Shaping a minibinder against a Fulvivirga thioesterase family protein

The target is a thioesterase family protein from Fulvivirga, possibly a single domain of it. Its site combines largely hydrophobic strands with loops bearing basic side chains. The binder is a helical protein of 70 residues. All structures and outcomes here come from computer predictions of the complex, with nothing measured.

Target sequence: MPYTHHIRVKEEHIDHMGHVNNVVYVQYVQDTAEAHWKNVANEEMIKGTLWIVIRHEIDYLSPAFAGDVLNATTWVEEAEGLKLPRFVSIKNQEGKDIIKARTLWCALDSKSHRPKRISEEMYTWFK

Starting binder: SEWDELEDRLIKAVRSGDAEEVRRVLKEMRSRFGLNVSDERIDEIVDYLLDDRDEIDDEILRALASFLMS

The two are predicted to dock like this:
Amino acid sequence: MPYTHHIRVKEEHIDHMGHVNNVVYVQYVQDTAEAHWKNVANEEMIKGTLWIVIRHEIDYLSPAFAGDVLNATTWVEEAEGLKLPRFVSIKNQEGKDIIKARTLWCALDSKSHRPKRISEEMYTWFK
Amino acid sequence: SEWDELEDRLIKAVRSGDAEEVRRVLKEMRSRFGLNVSDERIDEIVDYLLDDRDEIDDEILRALASFLMS
């Protein structure tokens, strides 16, 4: 089941070109992923799991401006071994595509720091 | 880059199971980049990287090493 996270573009997110700095979109993507995880996982799993990012791939489609309200929709697909692909699509208040991202994540046990596979049960949480 | 060269050495050391070389590379990373990682923590990181070396690819190994040294 896709998850929607709302973002209000603040003035401090704007660079000298008058639109959102491309680096800020990385933060939006990570905030969206975190919000989704915290929404679907129980407290025990949140405390027991660390997520590390392996890769961000971002397409910058249209600029966003101060005062815009962005809708970030995210979902995961089936893991490839230890790598969990997550997609993020950010649209503005008019439904225009701002960015699309594909990210790869690996889960770690928070105590041992050992990689752990995404269980069948965890997949049902994201679905 | 200097970091990339150290990462390549790290990967080779991990794949060969050479704990002393892994330790040396991590200490060199610490020294060259001013990382705040104790010797005791470095020994823990050596164990973490070697324990899982057969289960993780280079991409995950780089991400894991970066996380553990942060």

The binder meets the site mainly through helices 3 and 4 and the loop between them. Each candidate mutates the best design so far, initially the starting binder, and is compared with it.

What does Tyr48Met + Glu59Arg + Leu64Ala + Leu68Val do? Result: predicted affinity decreases sharply. No reliable pose emerges, so new contacts are unknown. Binder Glu59 had paired with target Arg55 and Lys83, which would probably repel arginine, and alanine lacks Leu64's reach toward target Leu108 and Pro115.

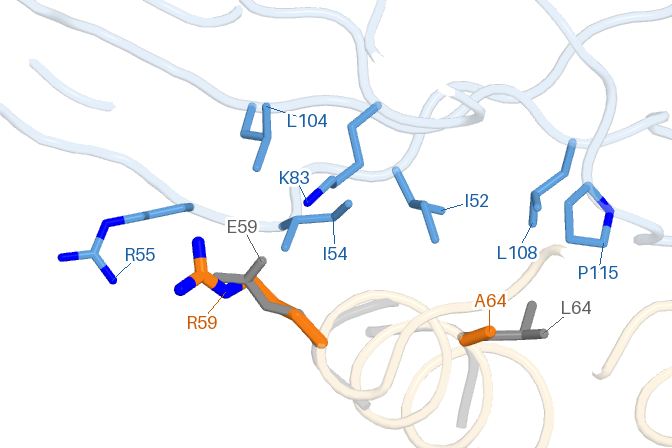
Glu59Arg and Leu64Ala near target Arg55, Lys83 and Leu108, with old side chains gray, new ones orange and target residues blue. Each close-up shows one of several predicted models, with close polar atoms joined by dashes; some don't hold up in repeat predictions, and the text doesn't count them.

How about Ile56Gln + Ala63Tyr + Phe67Ala + Leu68Tyr? Result: it scores below the starting binder. Its placement is uncertain, but alanine removes the ring that lay against target Leu50, Ile52, Leu108 and His113, a plausible cost.

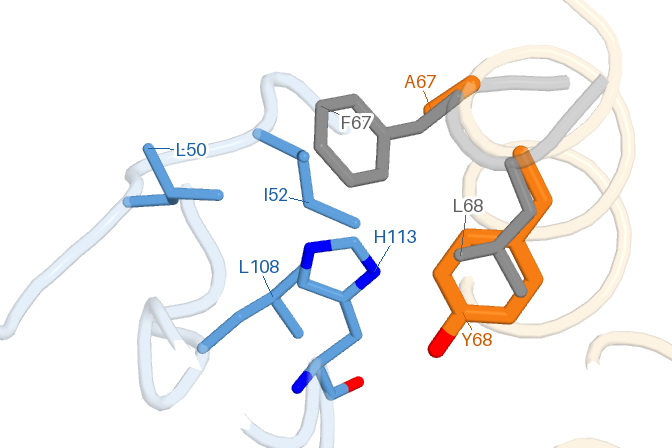
Phe67Ala and Leu68Tyr, overlaid on the earlier pose, near target Leu50, Ile52 and His113.

What follows from Arg41Phe + Glu55Tyr + Glu59Trp + Ala63Gln? Result: the modelled interface deteriorates badly. The binder cannot be placed with confidence. Of the replaced residues, only Glu59 was well engaged, and tryptophan cannot reproduce its salt bridges.

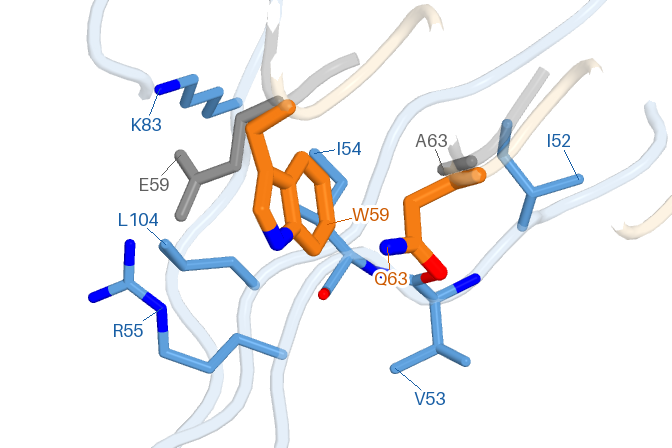
Glu59Trp and Ala63Gln, overlaid on the earlier pose, near target Ile54, Arg55 and Lys83.

And Glu55Gln + Glu59Ser + Ile60Asn + Ala63Pro? Result: this is predicted to diminish binding greatly. Without a trustworthy pose, we can only infer why. Polar asparagine replaces an isoleucine nestled against target Leu82 and Lys83, position 59 loses its charge, and proline may distort helix 4.

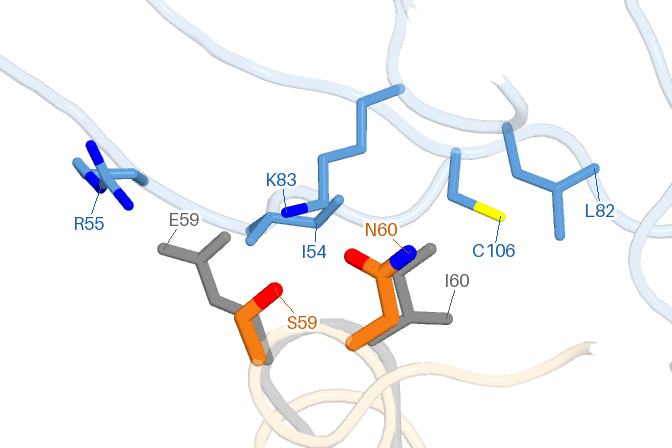
Ile60Asn and Glu59Ser, overlaid on the earlier pose, near target Arg55, Leu82 and Lys83.

What happens with Leu64Ile + Leu68Phe in helix 4? Result: predicted affinity decreases. Ile64 keeps target Pro115 but loses Leu108, and Phe68 gives up leucine's contact with target His113. Both remain hydrophobic, so shape appears to matter too.

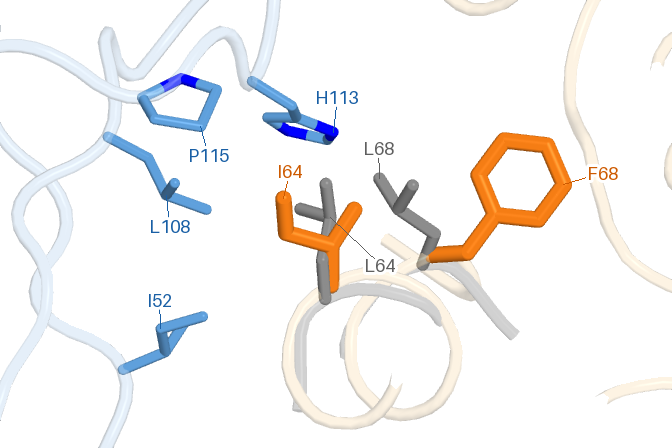
Leu64Ile and Leu68Phe near target Leu108, His113 and Pro115.

What about Tyr48Met alone, in helix 3? Result: the modelled interface improves, and the mutation is carried forward. Tyrosine rested against target Ser112 and His113, while methionine touches only His113. Its flexible chain may fit more easily, though the contacts do not explain the gain.

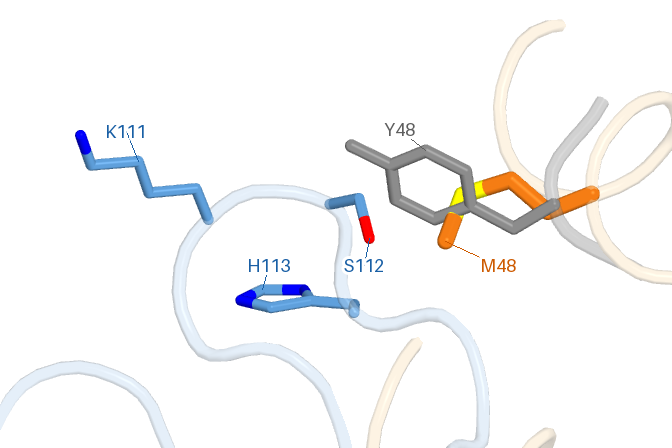
Tyr48Met near target Ser112 and His113.

How does Asp4Glu + Glu21Ala + Asp52Phe + Ile60Leu fare? Result: it is predicted to boost binding and becomes the best design so far. Binder Phe52 trades a salt bridge to target Arg114 for packing against Arg114 and Pro115. Leu60 keeps target Leu82 and exchanges Lys83 for Ile54 and Cys106. Binder Met48 now reaches target Arg114 and Pro115, and Arg41 leans on target His113, although Leu64 leaves Pro115. Positions 4 and 21 lie off the interface. Better nonpolar packing is a likely reason, but no single mutation can take the credit.

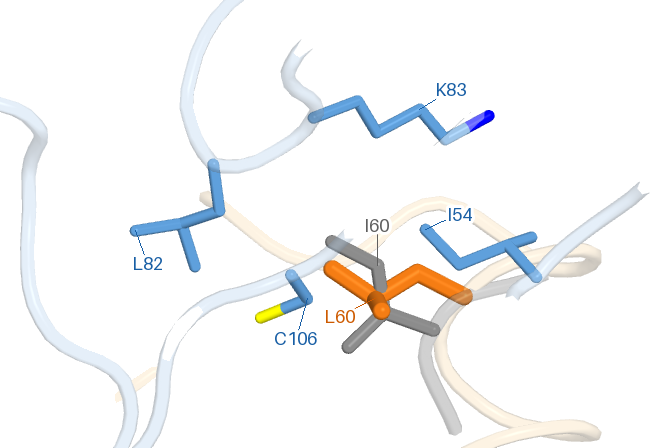
Ile60Leu near target Ile54, Leu82, Lys83 and Cys106.

Where does Arg41Lys + Glu59Gln + Leu64Glu + Leu68Asp lead? Result: it scores far below the best design so far. Gln59 hydrogen-bonds to target Lys83 but forms no salt bridges, and Lys41 only grazes target His113. Asp68 hydrogen-bonds to that histidine, while Glu64 loses target Ile52 and sets a charge against Leu108, where shedding water is probably costly.

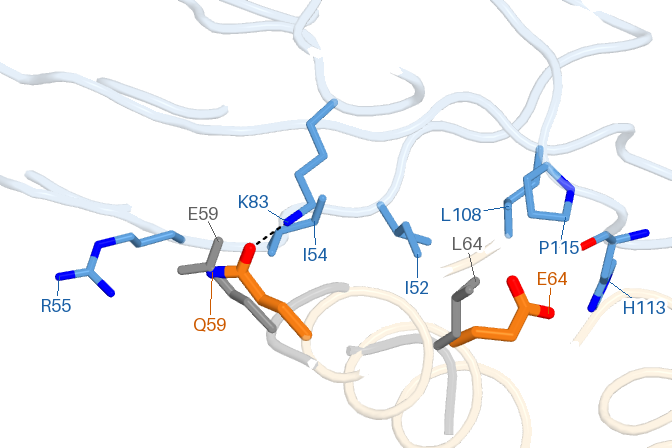
Glu59Gln and Leu64Glu near target Ile52, Arg55, Lys83 and Leu108.

What of Glu55Tyr + Ala63Val + Leu64Phe + Phe67Gln? Result: predicted affinity decreases steeply. Binder Tyr55 replaces a salt bridge to target Arg117 with packing, and Phe64 adds target Cys106 and Pro115. Gln67 hydrogen-bonds to the backbone of target Val53 but abandons Leu50, Leu108 and His113. The new contacts seem poor compensation.

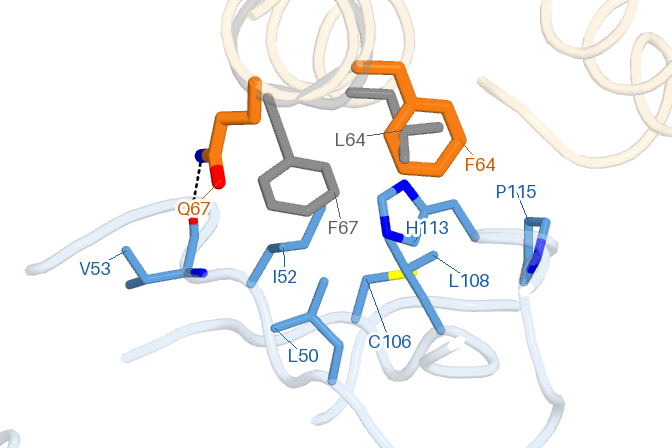
Leu64Phe and Phe67Gln near target Leu50, Ile52, Val53 and Leu108.

How does the complex respond to Phe52Leu + Ile56Arg + Leu60Ile + Leu64Gln? Result: the modelled interface deteriorates severely. No dependable pose is found. Positions 52 and 60 lose their recently adopted side chains, and glutamine presumably suits target Ile52 and Leu108 less well than leucine.

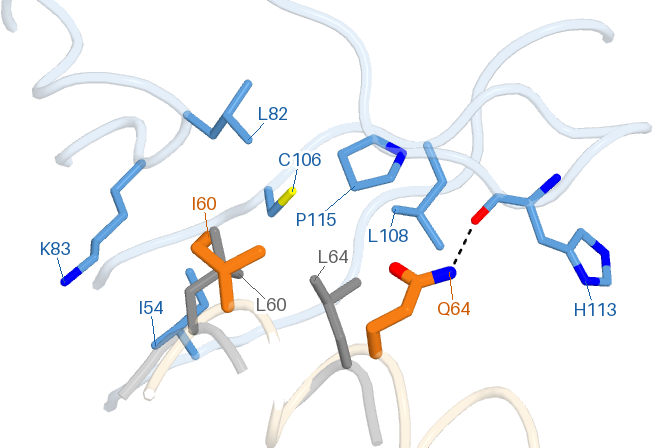
Leu60Ile and Leu64Gln near target Ile54, Leu82, Cys106 and Leu108.

What comes of Arg41Gln + Phe67Leu? Result: the pair is predicted to diminish binding. Gln41 loses the hydrogen bond and packing with target His113. Leu67 retains only target Ile52, apparently too small to span the patch that phenylalanine covered. Either loss could be responsible.

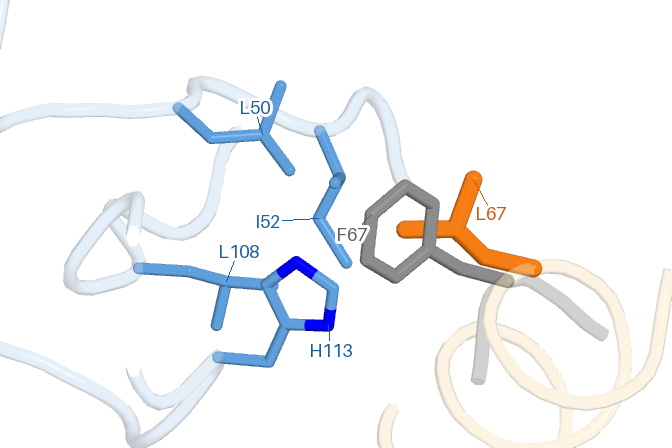
Phe67Leu near target Leu50, Ile52, Leu108 and His113.

And Glu59Ala by itself? Result: predicted affinity decreases. The salt bridges to target Arg55 and Lys83 vanish, and alanine hardly reaches target Ile54. This isolated change suggests that glutamate contributes through both its charge and its length.

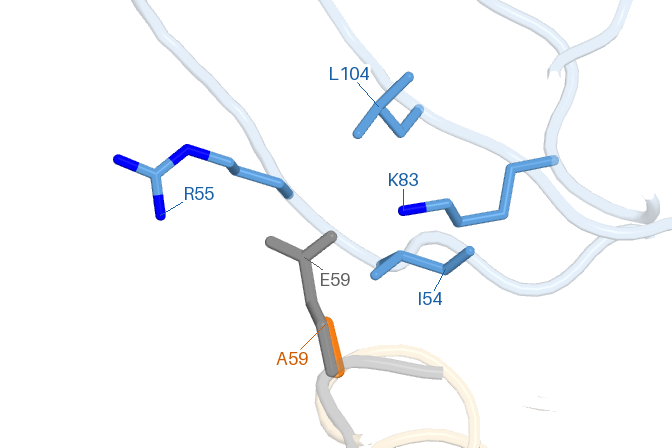
Glu59Ala near target Ile54, Arg55 and Lys83.

What does Met48Thr + Asp51Phe + Leu64Phe + Phe67Leu bring? Result: the candidate scores far below the best design so far. Thr48 holds only target Pro115, Phe51 forfeits the salt bridge to target Arg114, and Leu67 again keeps only target Ile52. These losses probably outweigh Phe64's wider reach.

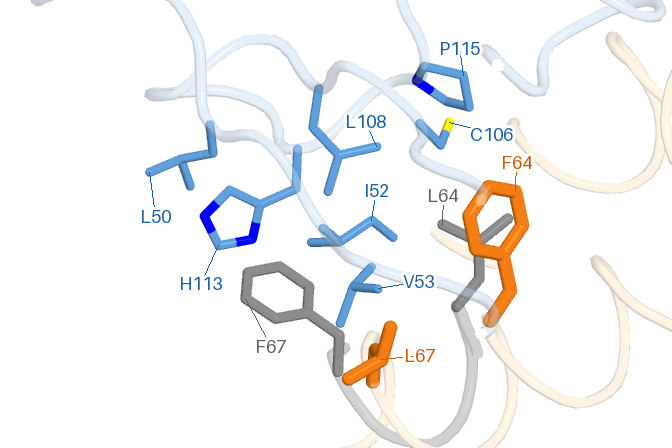
Leu64Phe and Phe67Leu near target Ile52, Cys106, Leu108 and Pro115.

How about Met48Tyr + Leu64Phe? Result: predicted affinity decreases greatly. Tyr48 keeps methionine's partners and adds a hydrogen bond to the backbone of target His113, while Phe64 adds target Cys106 and Pro115. Yet binder Arg41 and Leu68 stop packing against His113. The rings may displace their neighbours, so added contacts need not mean a better fit.

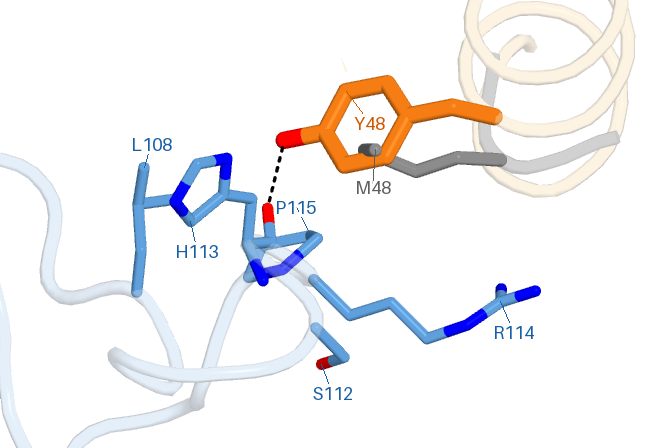
Met48Tyr near target His113, Arg114 and Pro115.

What does Ala65Val do in helix 4? Result: predicted affinity is essentially unchanged, and alanine stays. Neither side chain makes lasting contact with the target, which may explain the indifference.

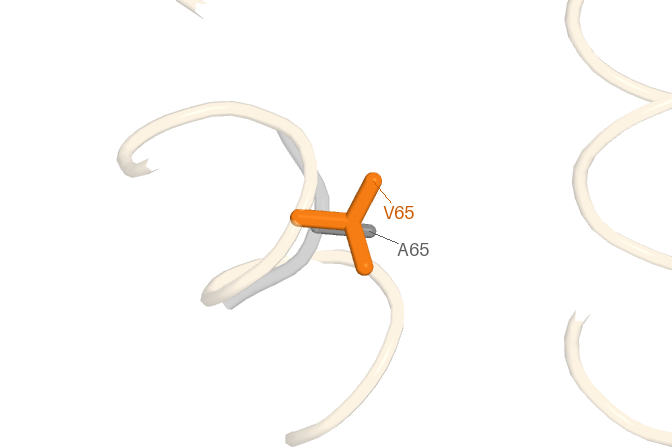
Ala65Val, with no target residue close enough to draw.

What happens with Asp51Trp + Ala63Ile? Result: the modelled interface deteriorates. Trp51 merely brushes target Arg114, where aspartate formed a salt bridge. Ile63 meets target Ile54 as alanine did, while neighbouring binder Leu64 loses target Ile52. Lost charge pairing and crowding are both plausible causes.

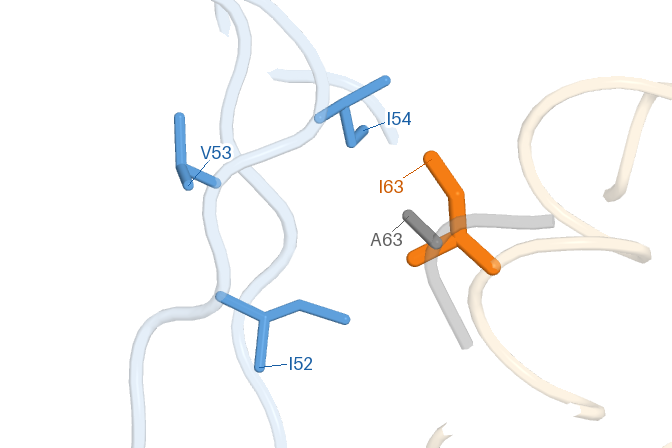
Ala63Ile near target Ile52, Val53 and Ile54.

Where does Leu35Ile + Arg41Tyr take us? Result: predicted affinity increases, and both mutations are kept. Tyr41 hydrogen-bonds to and packs against target His113, as arginine did, while loop position 35 stays off the interface. Binder Met48 and Phe67 lose their His113 contacts. A ring may suit histidine well, but the contacts leave the gain unexplained.

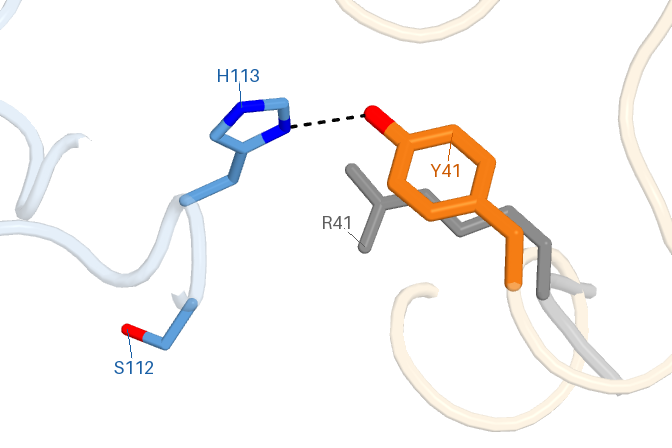
Arg41Tyr near target Ser112 and His113.

What about Met48Glu? Result: it is predicted to diminish binding substantially. Glutamate leaves target Arg114 and Pro115 to hydrogen-bond with and lean on His113, which binder Tyr41 no longer touches. Binder Glu55 also switches from target Arg117 to Arg114. The new hydrogen bond appears not to repay this rearrangement.

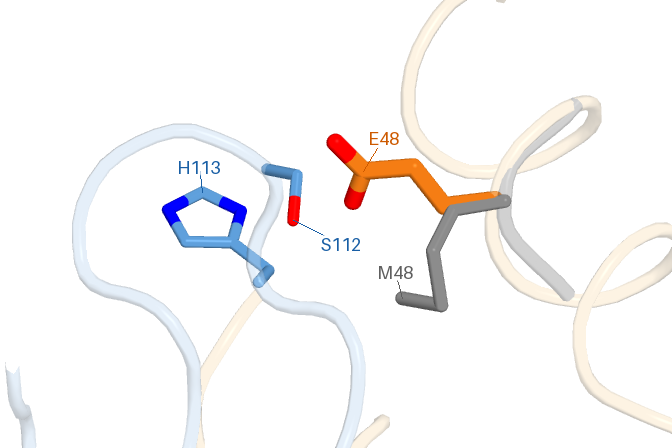
Met48Glu near target Ser112 and His113, with the old binder overlaid on the new pose.

The best design overall carries Asp4Glu + Glu21Ala + Leu35Ile + Arg41Tyr + Tyr48Met + Asp52Phe + Ile60Leu. It scores far above the starting binder, and its interface is predicted with confidence.

Final binder: SEWEELEDRLIKAVRSGDAEAVRRVLKEMRSRFGINVSDEYIDEIVDMLLDFRDEIDDELLRALASFLMS

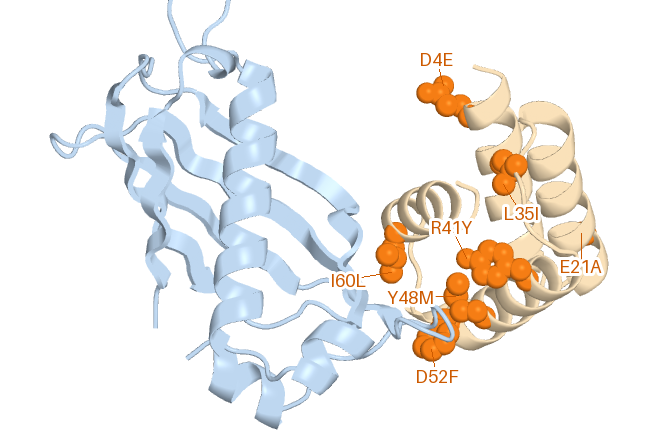
The final complex, with the target pale blue, the binder pale orange and side chains differing from the start as orange spheres.

What, then, does this target want? The predictions favor a hydrophobic face on binder helix 4: Leu60 against target Ile54, Leu82 and Cys106, Leu64 against Ile52 and Leu108, and the Phe67 ring across Leu50, Ile52 and Leu108, with a small Ala63 beside Ile54. Along the target's loop, they favor binder Tyr41 and Leu68 at His113, Met48 against Arg114 and Pro115, and Phe52 on Pro115. Acids complete the interface, with binder Glu59 pairing with target Arg55 and Lys83, Asp57 with Lys83, Asp51 with Arg114 and Glu55 with Arg117.

The predictions disfavor removing Glu59 or placing glutamate or tyrosine at 48, each tested in isolation. Evidence from combined mutations also argues against polar or bulkier residues at 64, shrinking Phe67, enlarging Ala63 and replacing Asp51 with a ring.